# Fitting a nanobody to an NTF2 family protein

The nanobody covers a patch formed by a central helix of the target, the loop that follows it, and neighbouring turns and helices. The target is a bacterial nuclear transport factor 2 (NTF2) family protein. All structures and binding outcomes here are computed, and none is measured.

Target sequence: MGAEENKRIAIETWSAMGKGQLDAAMANMSDNVSWLVPGTIPGVSGVKRGKEEIRKFMSGIGQVFPEGLQSEVRKSYVDGDTVILELVNRGKVANGKFYENDYCFVFEFEAGKIRRIREYVDTQKAKEILFS

Starting nanobody: EVQVVESGGGLVQPGGSLRLSCAASGFTLDPDEISLGWYRQAPGNQHERVAIIIIFDITYYPDSVKGRFTISRDNAKNTGYLQMNSLKSEDTAVYYCAARDGGNLSDEYWGQGTQVTVSS

In silico complex, binder last:
Amino acid sequence: MGAEENKRIAIETWSAMGKGQLDAAMANMSDNVSWLVPGTIPGVSGVKRGKEEIRKFMSGIGQVFPEGLQSEVRKSYVDGDTVILELVNRGKVANGKFYENDYCFVFEFEAGKIRRIREYVDTQKAKEILFS
Amino acid sequence: EVQVVESGGGLVQPGGSLRLSCAASGFTLDPDEISLGWYRQAPGNQHERVAIIIIFDITYYPDSVKGRFTISRDNAKNTGYLQMNSLKSEDTAVYYCAARDGGNLSDEYWGQGTQVTVSS
């Protein structure tokens, strides 16, 4: 798989997640995928391992954003089997407030499948919108 | 058969209380995957969401019912609830529960509704 194909897969996977189409998103992930969210946000931060934990995590995102989460990719980078996306996520929260936040996602690929995801975001903003 | 069924509606005097139930069958009300909402509709009006419970048991209410209505769920009974206190004539409506799959946002399961009438 080429570097440009991995980039397309990363963008498509995140778009499917934001539209609440988790089966499509997970089809691009390996069985032993992991997803790290650094920080201390209860229930959000930490490592999710395997498709079952990741499905539950993504389903929780869909509960917070019942009309979906819209992503705007601002920059993309590729280094070998690693894709990095700088993007903005926007969505209407279930409480009626609007959420907008800047993200940096690191996707590591193995044999054309996503093997590791690391999610970096303004965690103060994310925590405030969930719990206020 | 996948469904939710409301019960517990009825006639009540102003200032009274009712507890509505939303029993799910054919699927599990898994808090990690399923959000639950209560909606109401009076004749001639659009649906108004009066409560929602999402991941981590986070709840939201509009100002019209905040402090009077409480949404909850009991995973062991596969059932959601709406406790309605200090009822007013304005609360007269058909109340619906709806379950939504957070992993497939096009999947919503609505009940048939239960009538709540607040009248002297």

Numbering runs sequentially along each chain and follows no antibody scheme. Every substitution is in the binder, whose three binding loops are CDR1, CDR2 and CDR3. Each design is made from, and compared with, the best one so far, called the template.

## The central helix and its flanks

Q: What does I55N do in CDR2, where isoleucine rests against target G60?

A: Predicted affinity falls. Asparagine keeps the backbone hydrogen bond to target Q63 and leans on that residue, but leaves G60. Binder D30 also loses its salt bridge to target K56. Either loss may contribute, and the starting design remains the template.

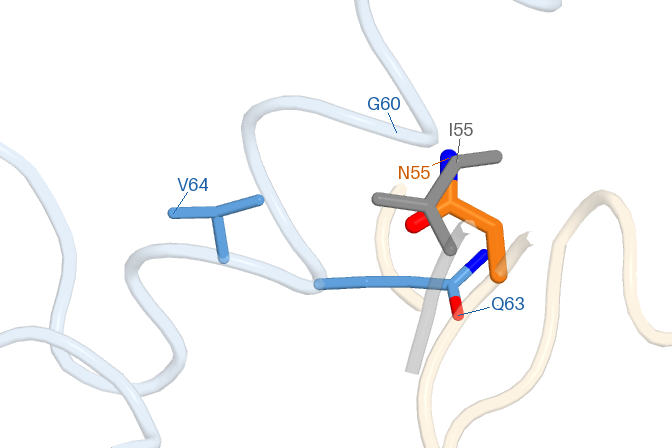
I55N beside target G60, Q63 and V64, with the old side chain gray, the new one orange and target residues blue. Each close-up shows one of several predicted models, with close polar atoms joined by dashes; the text counts only contacts that most of the models share.

Q: Binder S35 in CDR1 also touches target Q63. How does S35Y fare?

A: It underperforms badly in silico, and the binder cannot be placed reliably on the target. A plausible reading is that the space serine occupies is too tight for an aromatic ring.

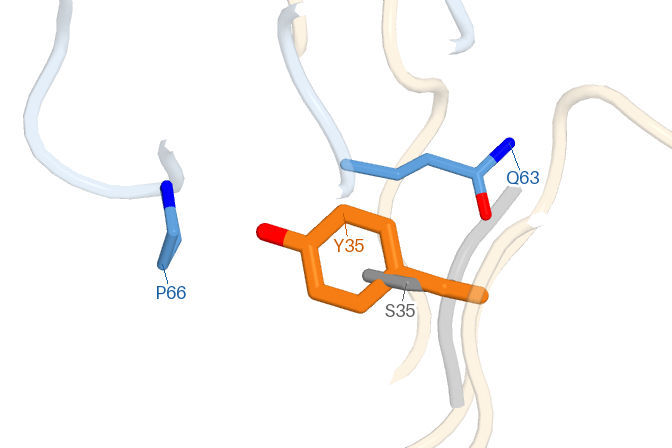
S35Y overlaid on the earlier pose, near target Q63 and P66.

Q: What happens when CDR2 takes I54N, F56Y and Y60S together?

A: Predicted affinity drops sharply, leaving no dependable pose. In the template, I54 lies against target Q63 and V64, and F56 against target G43 and V44. Y60 covers target A94 and N95 and hydrogen-bonds to the backbone of target L130. All three replacements are more polar, so lost hydrophobic packing is a likely cause, though none can be blamed individually.

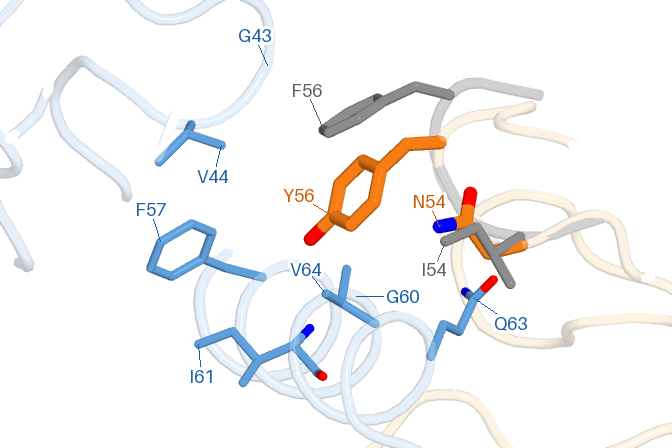
F56Y and I54N overlaid on the earlier pose, near target G43, V44, Q63 and V64.

Q: How about L105R, which puts a charge into CDR3?

A: This is expected to reduce affinity greatly, and the binding mode becomes uncertain. Leucine nestles among target G20, G62 and P66 while its backbone hydrogen-bonds to that of G20. Glycine and proline offer no countercharge, which probably makes this a poor site for a long, charged side chain.

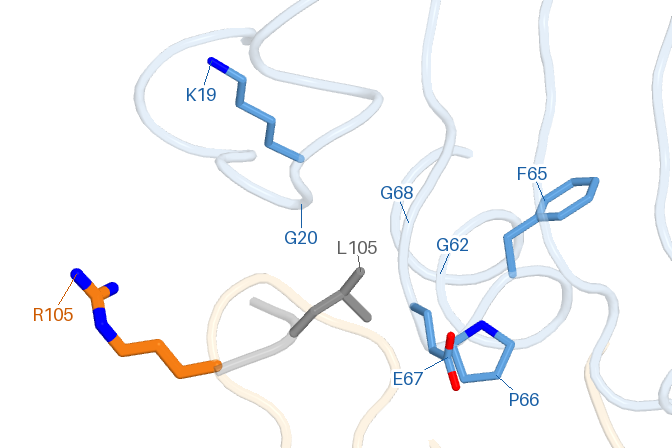
L105R among target K19, G20, G62 and P66.

Q: What if I55N returns, joined by E33R in CDR1 and F56R in CDR2?

A: The combination outperforms in silico and becomes the template. N55 now packs against target G60 and Q63, keeps its backbone bond to Q63, and adds hydrogen bonds to Q63 and the G60 backbone. R33 stays against target S59 and gains a backbone bond to Q63, though it trades one like-charged target neighbour, E52, for another, R55.

R56 makes no lasting contact, giving up phenylalanine's packing. Binder D30, P31 and I58 also lose contacts with target K56, Q63 and F131, respectively. The new hydrogen bonds may outweigh these losses, but no substitution can take sole credit. Since I55N alone underperforms, any value it has appears to depend on its company.

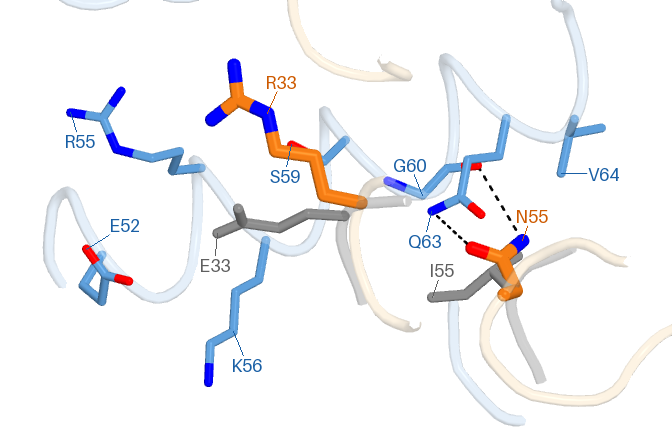
I55N and E33R along target E52, R55, S59, G60 and Q63.

## The edges at target L22 and A94

Q: Binder G103 in CDR3 shares a backbone hydrogen bond with target L22. What follows from G103T?

A: Predicted affinity falls steeply. Threonine touches target L22 and S59, but the backbone bond disappears and binder R33 comes off S59. Glycine may permit a close approach or backbone shape that a branched residue cannot match.

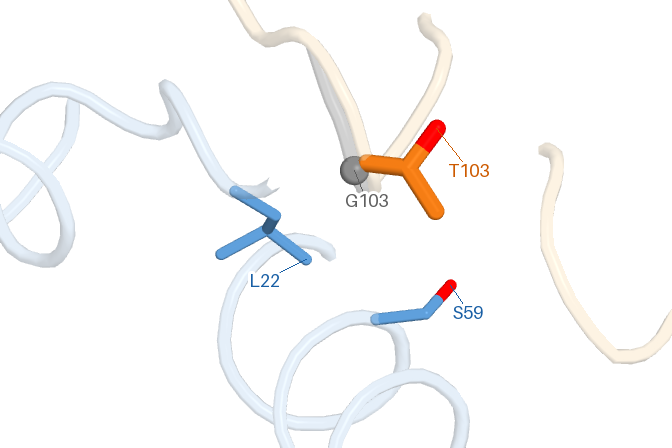
G103T next to target L22 and S59.

Q: And G103K, with a longer, unbranched side chain?

A: It too underperforms by a wide margin, this time without a trustworthy pose. Two quite different replacements fare poorly, suggesting that the backbone bond to target L22 is best made with no side chain here.

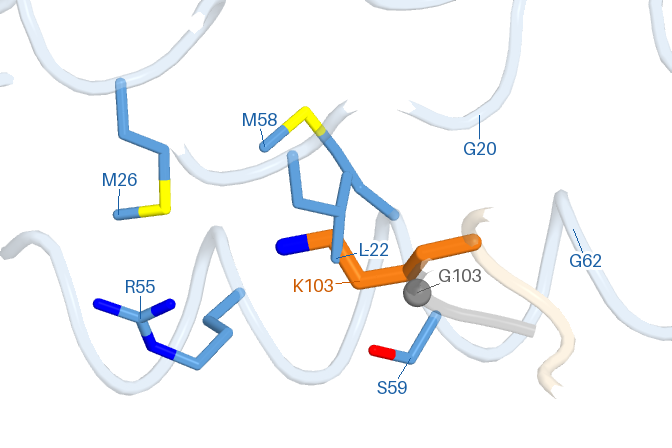
G103K overlaid on the earlier pose, near target L22, M58 and S59.

Q: In CDR2, what is the effect of Y60I?

A: A large loss of affinity is predicted. Isoleucine still meets target A94 and N95, as tyrosine does, but binder I54 loses A94 and binder G103 loses its bond to target L22. The broad ring may help seat the whole nanobody.

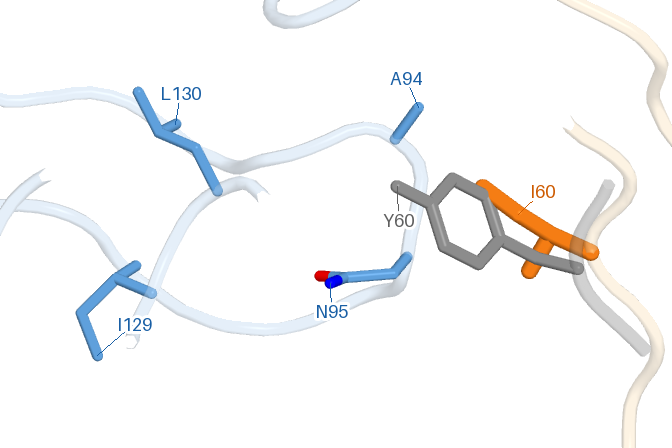
Y60I facing target A94, N95 and L130.

Q: Does Y60L, branching farther from the backbone, behave differently?

A: Predicted affinity again plunges, and no reliable complex emerges. Hydrophobicity alone seems insufficient against target A94 and N95, where tyrosine's flat shape, reach or hydroxyl may matter. The template keeps Y60 and G103.

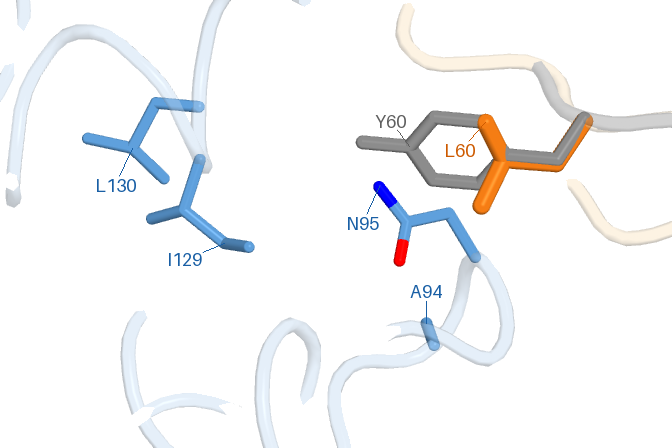
Y60L overlaid on the earlier pose, near target A94, N95 and L130.

## CDR3 and the target's P66 loop

Q: Binder R100 in CDR3 lies against target P66. What does R100Q bring?

A: Predicted affinity rises, and the substitution is carried forward. Glutamine preserves the packing and adds a hydrogen bond to the P66 backbone. Its shorter, neutral side chain probably positions a donor better for the proline's carbonyl oxygen.

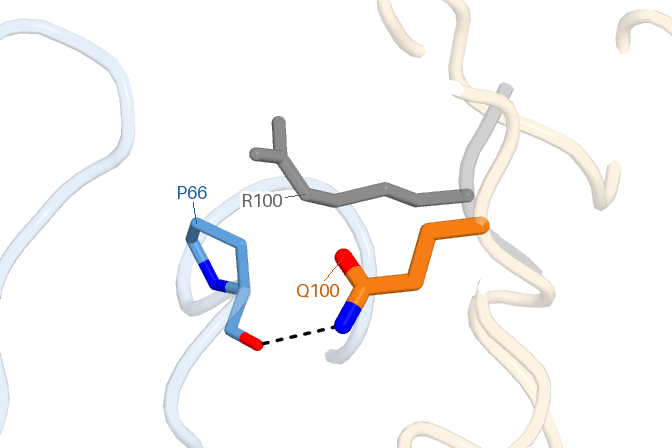
R100Q beside target P66.

Q: What comes of combining N55S in CDR2 with Q100L and N104L in CDR3?

A: The design strongly underperforms in silico, and its placement is unresolved. Serine may be too short for asparagine's bonds to target G60 and Q63, and leucine's side chain cannot donate glutamine's bond to target P66. Binder N104 only grazes target G20 in the template. The three effects cannot be separated.

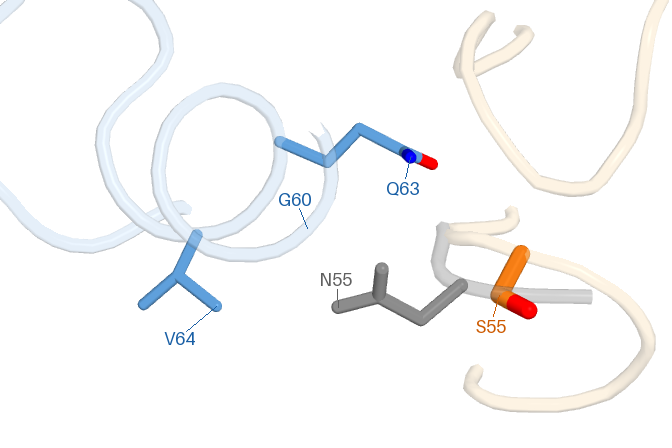
N55S overlaid on the earlier pose, near target G60, Q63 and V64.

Q: Farther along CDR3, does E108V make a difference?

A: It is expected to enhance affinity and joins the template. Neither glutamate nor valine touches the target consistently, so contacts do not explain the gain. An indirect effect on loop shape or overall charge is possible.

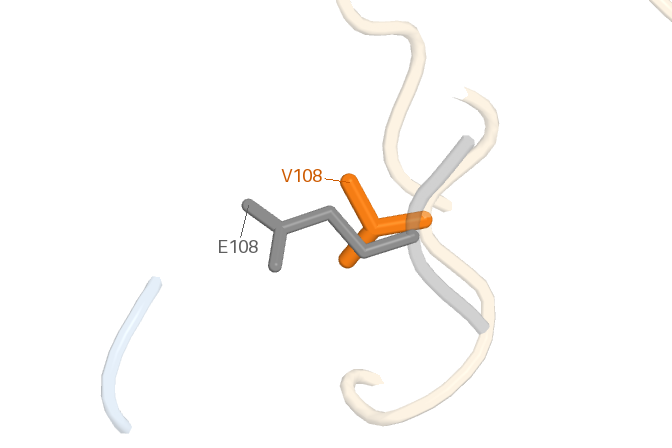
E108V, with no target residue near enough to draw.

## CDR1 and CDR3 around the central helix

Q: Binder G102 in CDR3 skims target M58, S59, G62 and Q63. How does G102N perform?

A: Predicted affinity falls far below the template's, with no convincing pose. Glycine's light contact need not mean spare room: the loop may pass too near the helix to fit a side chain.

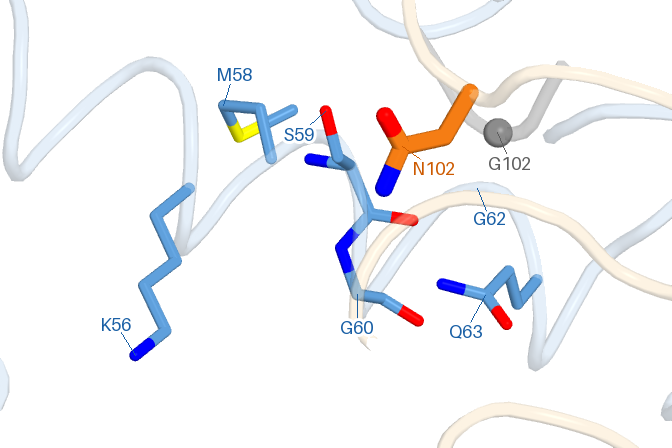
G102N overlaid on the earlier pose, near target M58, S59, G62 and Q63.

Q: What about shortening a CDR1 side chain with L36V?

A: Predicted affinity is essentially unchanged, and the template keeps leucine. Neither residue has a persistent target contact, consistent with a conservative change that leaves the interface alone.

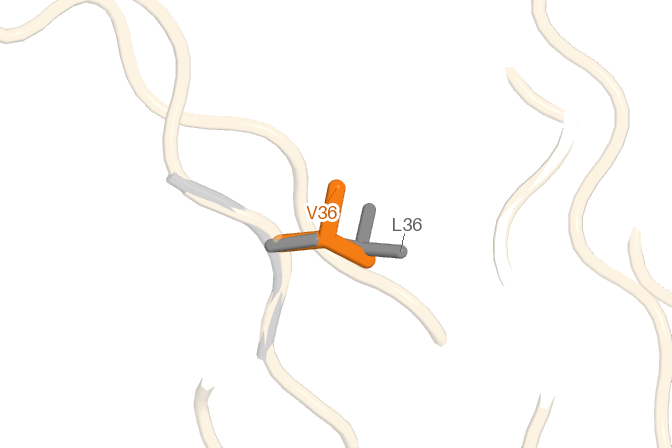
L36V, with no target residue within drawing distance.

Q: How do S35L in CDR1 and Q100Y and G102M in CDR3 work together?

A: They are expected to reduce affinity severely, and the pose is undetermined. All three add bulk, two of them where the template's small residues just brush the helix, while tyrosine replaces the glutamine bonded to target P66. Crowding would fit the other designs at binder positions 35 and 102, but no single cause is isolated.

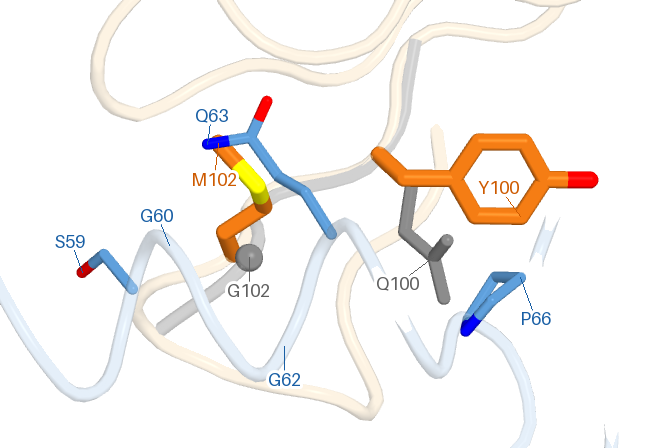
G102M and Q100Y overlaid on the earlier pose, near target S59, G62, Q63 and P66.

Q: Binder R33 in CDR1 sits near the like-charged target R55. What does R33N do?

A: It performs about equally in silico, so arginine stays. Asparagine removes the charge pairing and hydrogen-bonds to target S59, but gives up the packing there and the backbone bond to target Q63. These changes may roughly cancel.

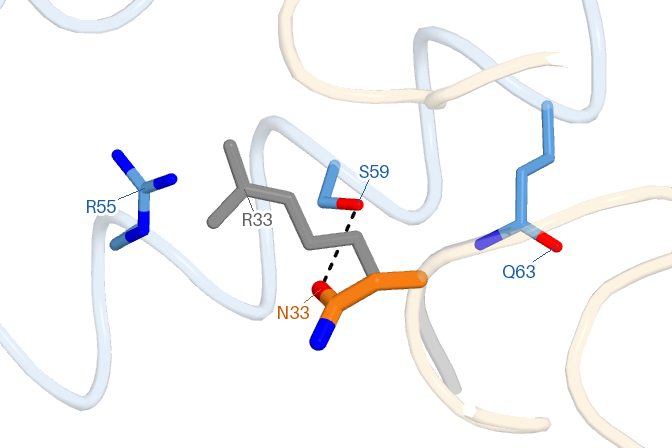
R33N near target R55, S59 and Q63.

Q: Back in CDR3, what is the result of G102H?

A: Predicted affinity drops heavily, and the binder finds no well-defined position. Histidine puts a ring where glycine skirts the helix. As with asparagine, lack of room or loss of glycine's backbone freedom could be responsible.

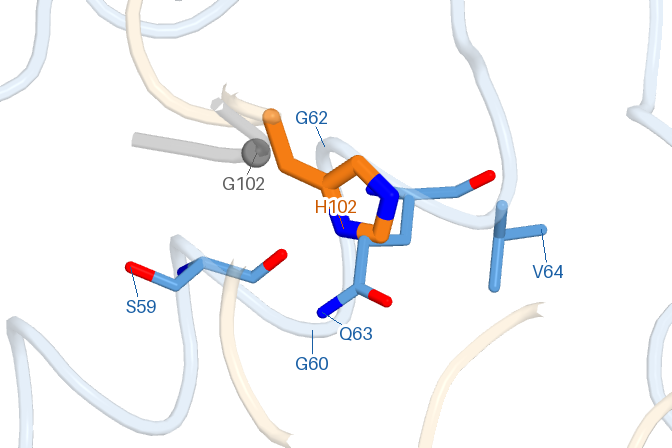
G102H overlaid on the earlier pose, near target S59, G60, G62 and Q63.

## The whole interface

The best design overall carries E33R, I55N, F56R, R100Q and E108V. It far outperforms the starting nanobody in silico, and its interface is confidently modelled.

Final nanobody: EVQVVESGGGLVQPGGSLRLSCAASGFTLDPDRISLGWYRQAPGNQHERVAIIINRDITYYPDSVKGRFTISRDNAKNTGYLQMNSLKSEDTAVYYCAAQDGGNLSDVYWGQGTQVTVSS

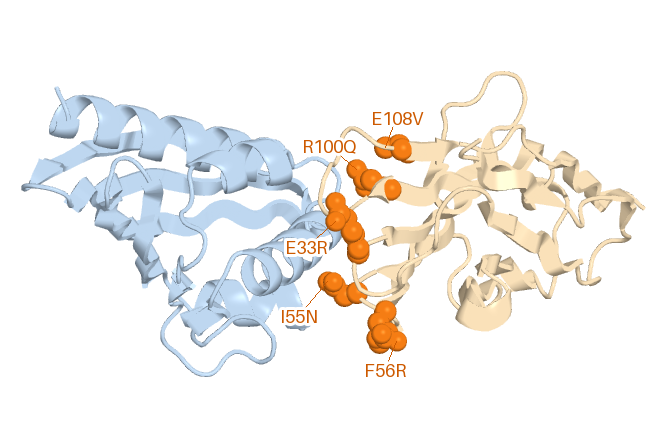
The final complex, with the target pale blue, the binder pale orange and side chains that differ from the start as orange spheres.

The predictions favor a binder that surrounds target Q63 with backbone hydrogen bonds from positions 32, 33 and 55. They favor amide side chains that reach the target's backbone: Q100 to target P66 and, when accompanied by R33 and R56, N55 to target G60. Binder position 33 accepts either arginine or asparagine, and valine is preferred to glutamate at 108 for reasons that remain unclear.

Around this polar centre, the favored binder keeps hydrophobic I54 against target V64, aromatic Y60 over target A94 and N95, and nonpolar L105 among target G20, G62 and P66. Framework R49 also bonds to the target A94 backbone, though no design tests it. The predictions argue against bulk at binder S35, aliphatic replacements for Y60, arginine at 105, and adding side chains at G102 or G103, where the target appears to need a close approach from the bare backbone.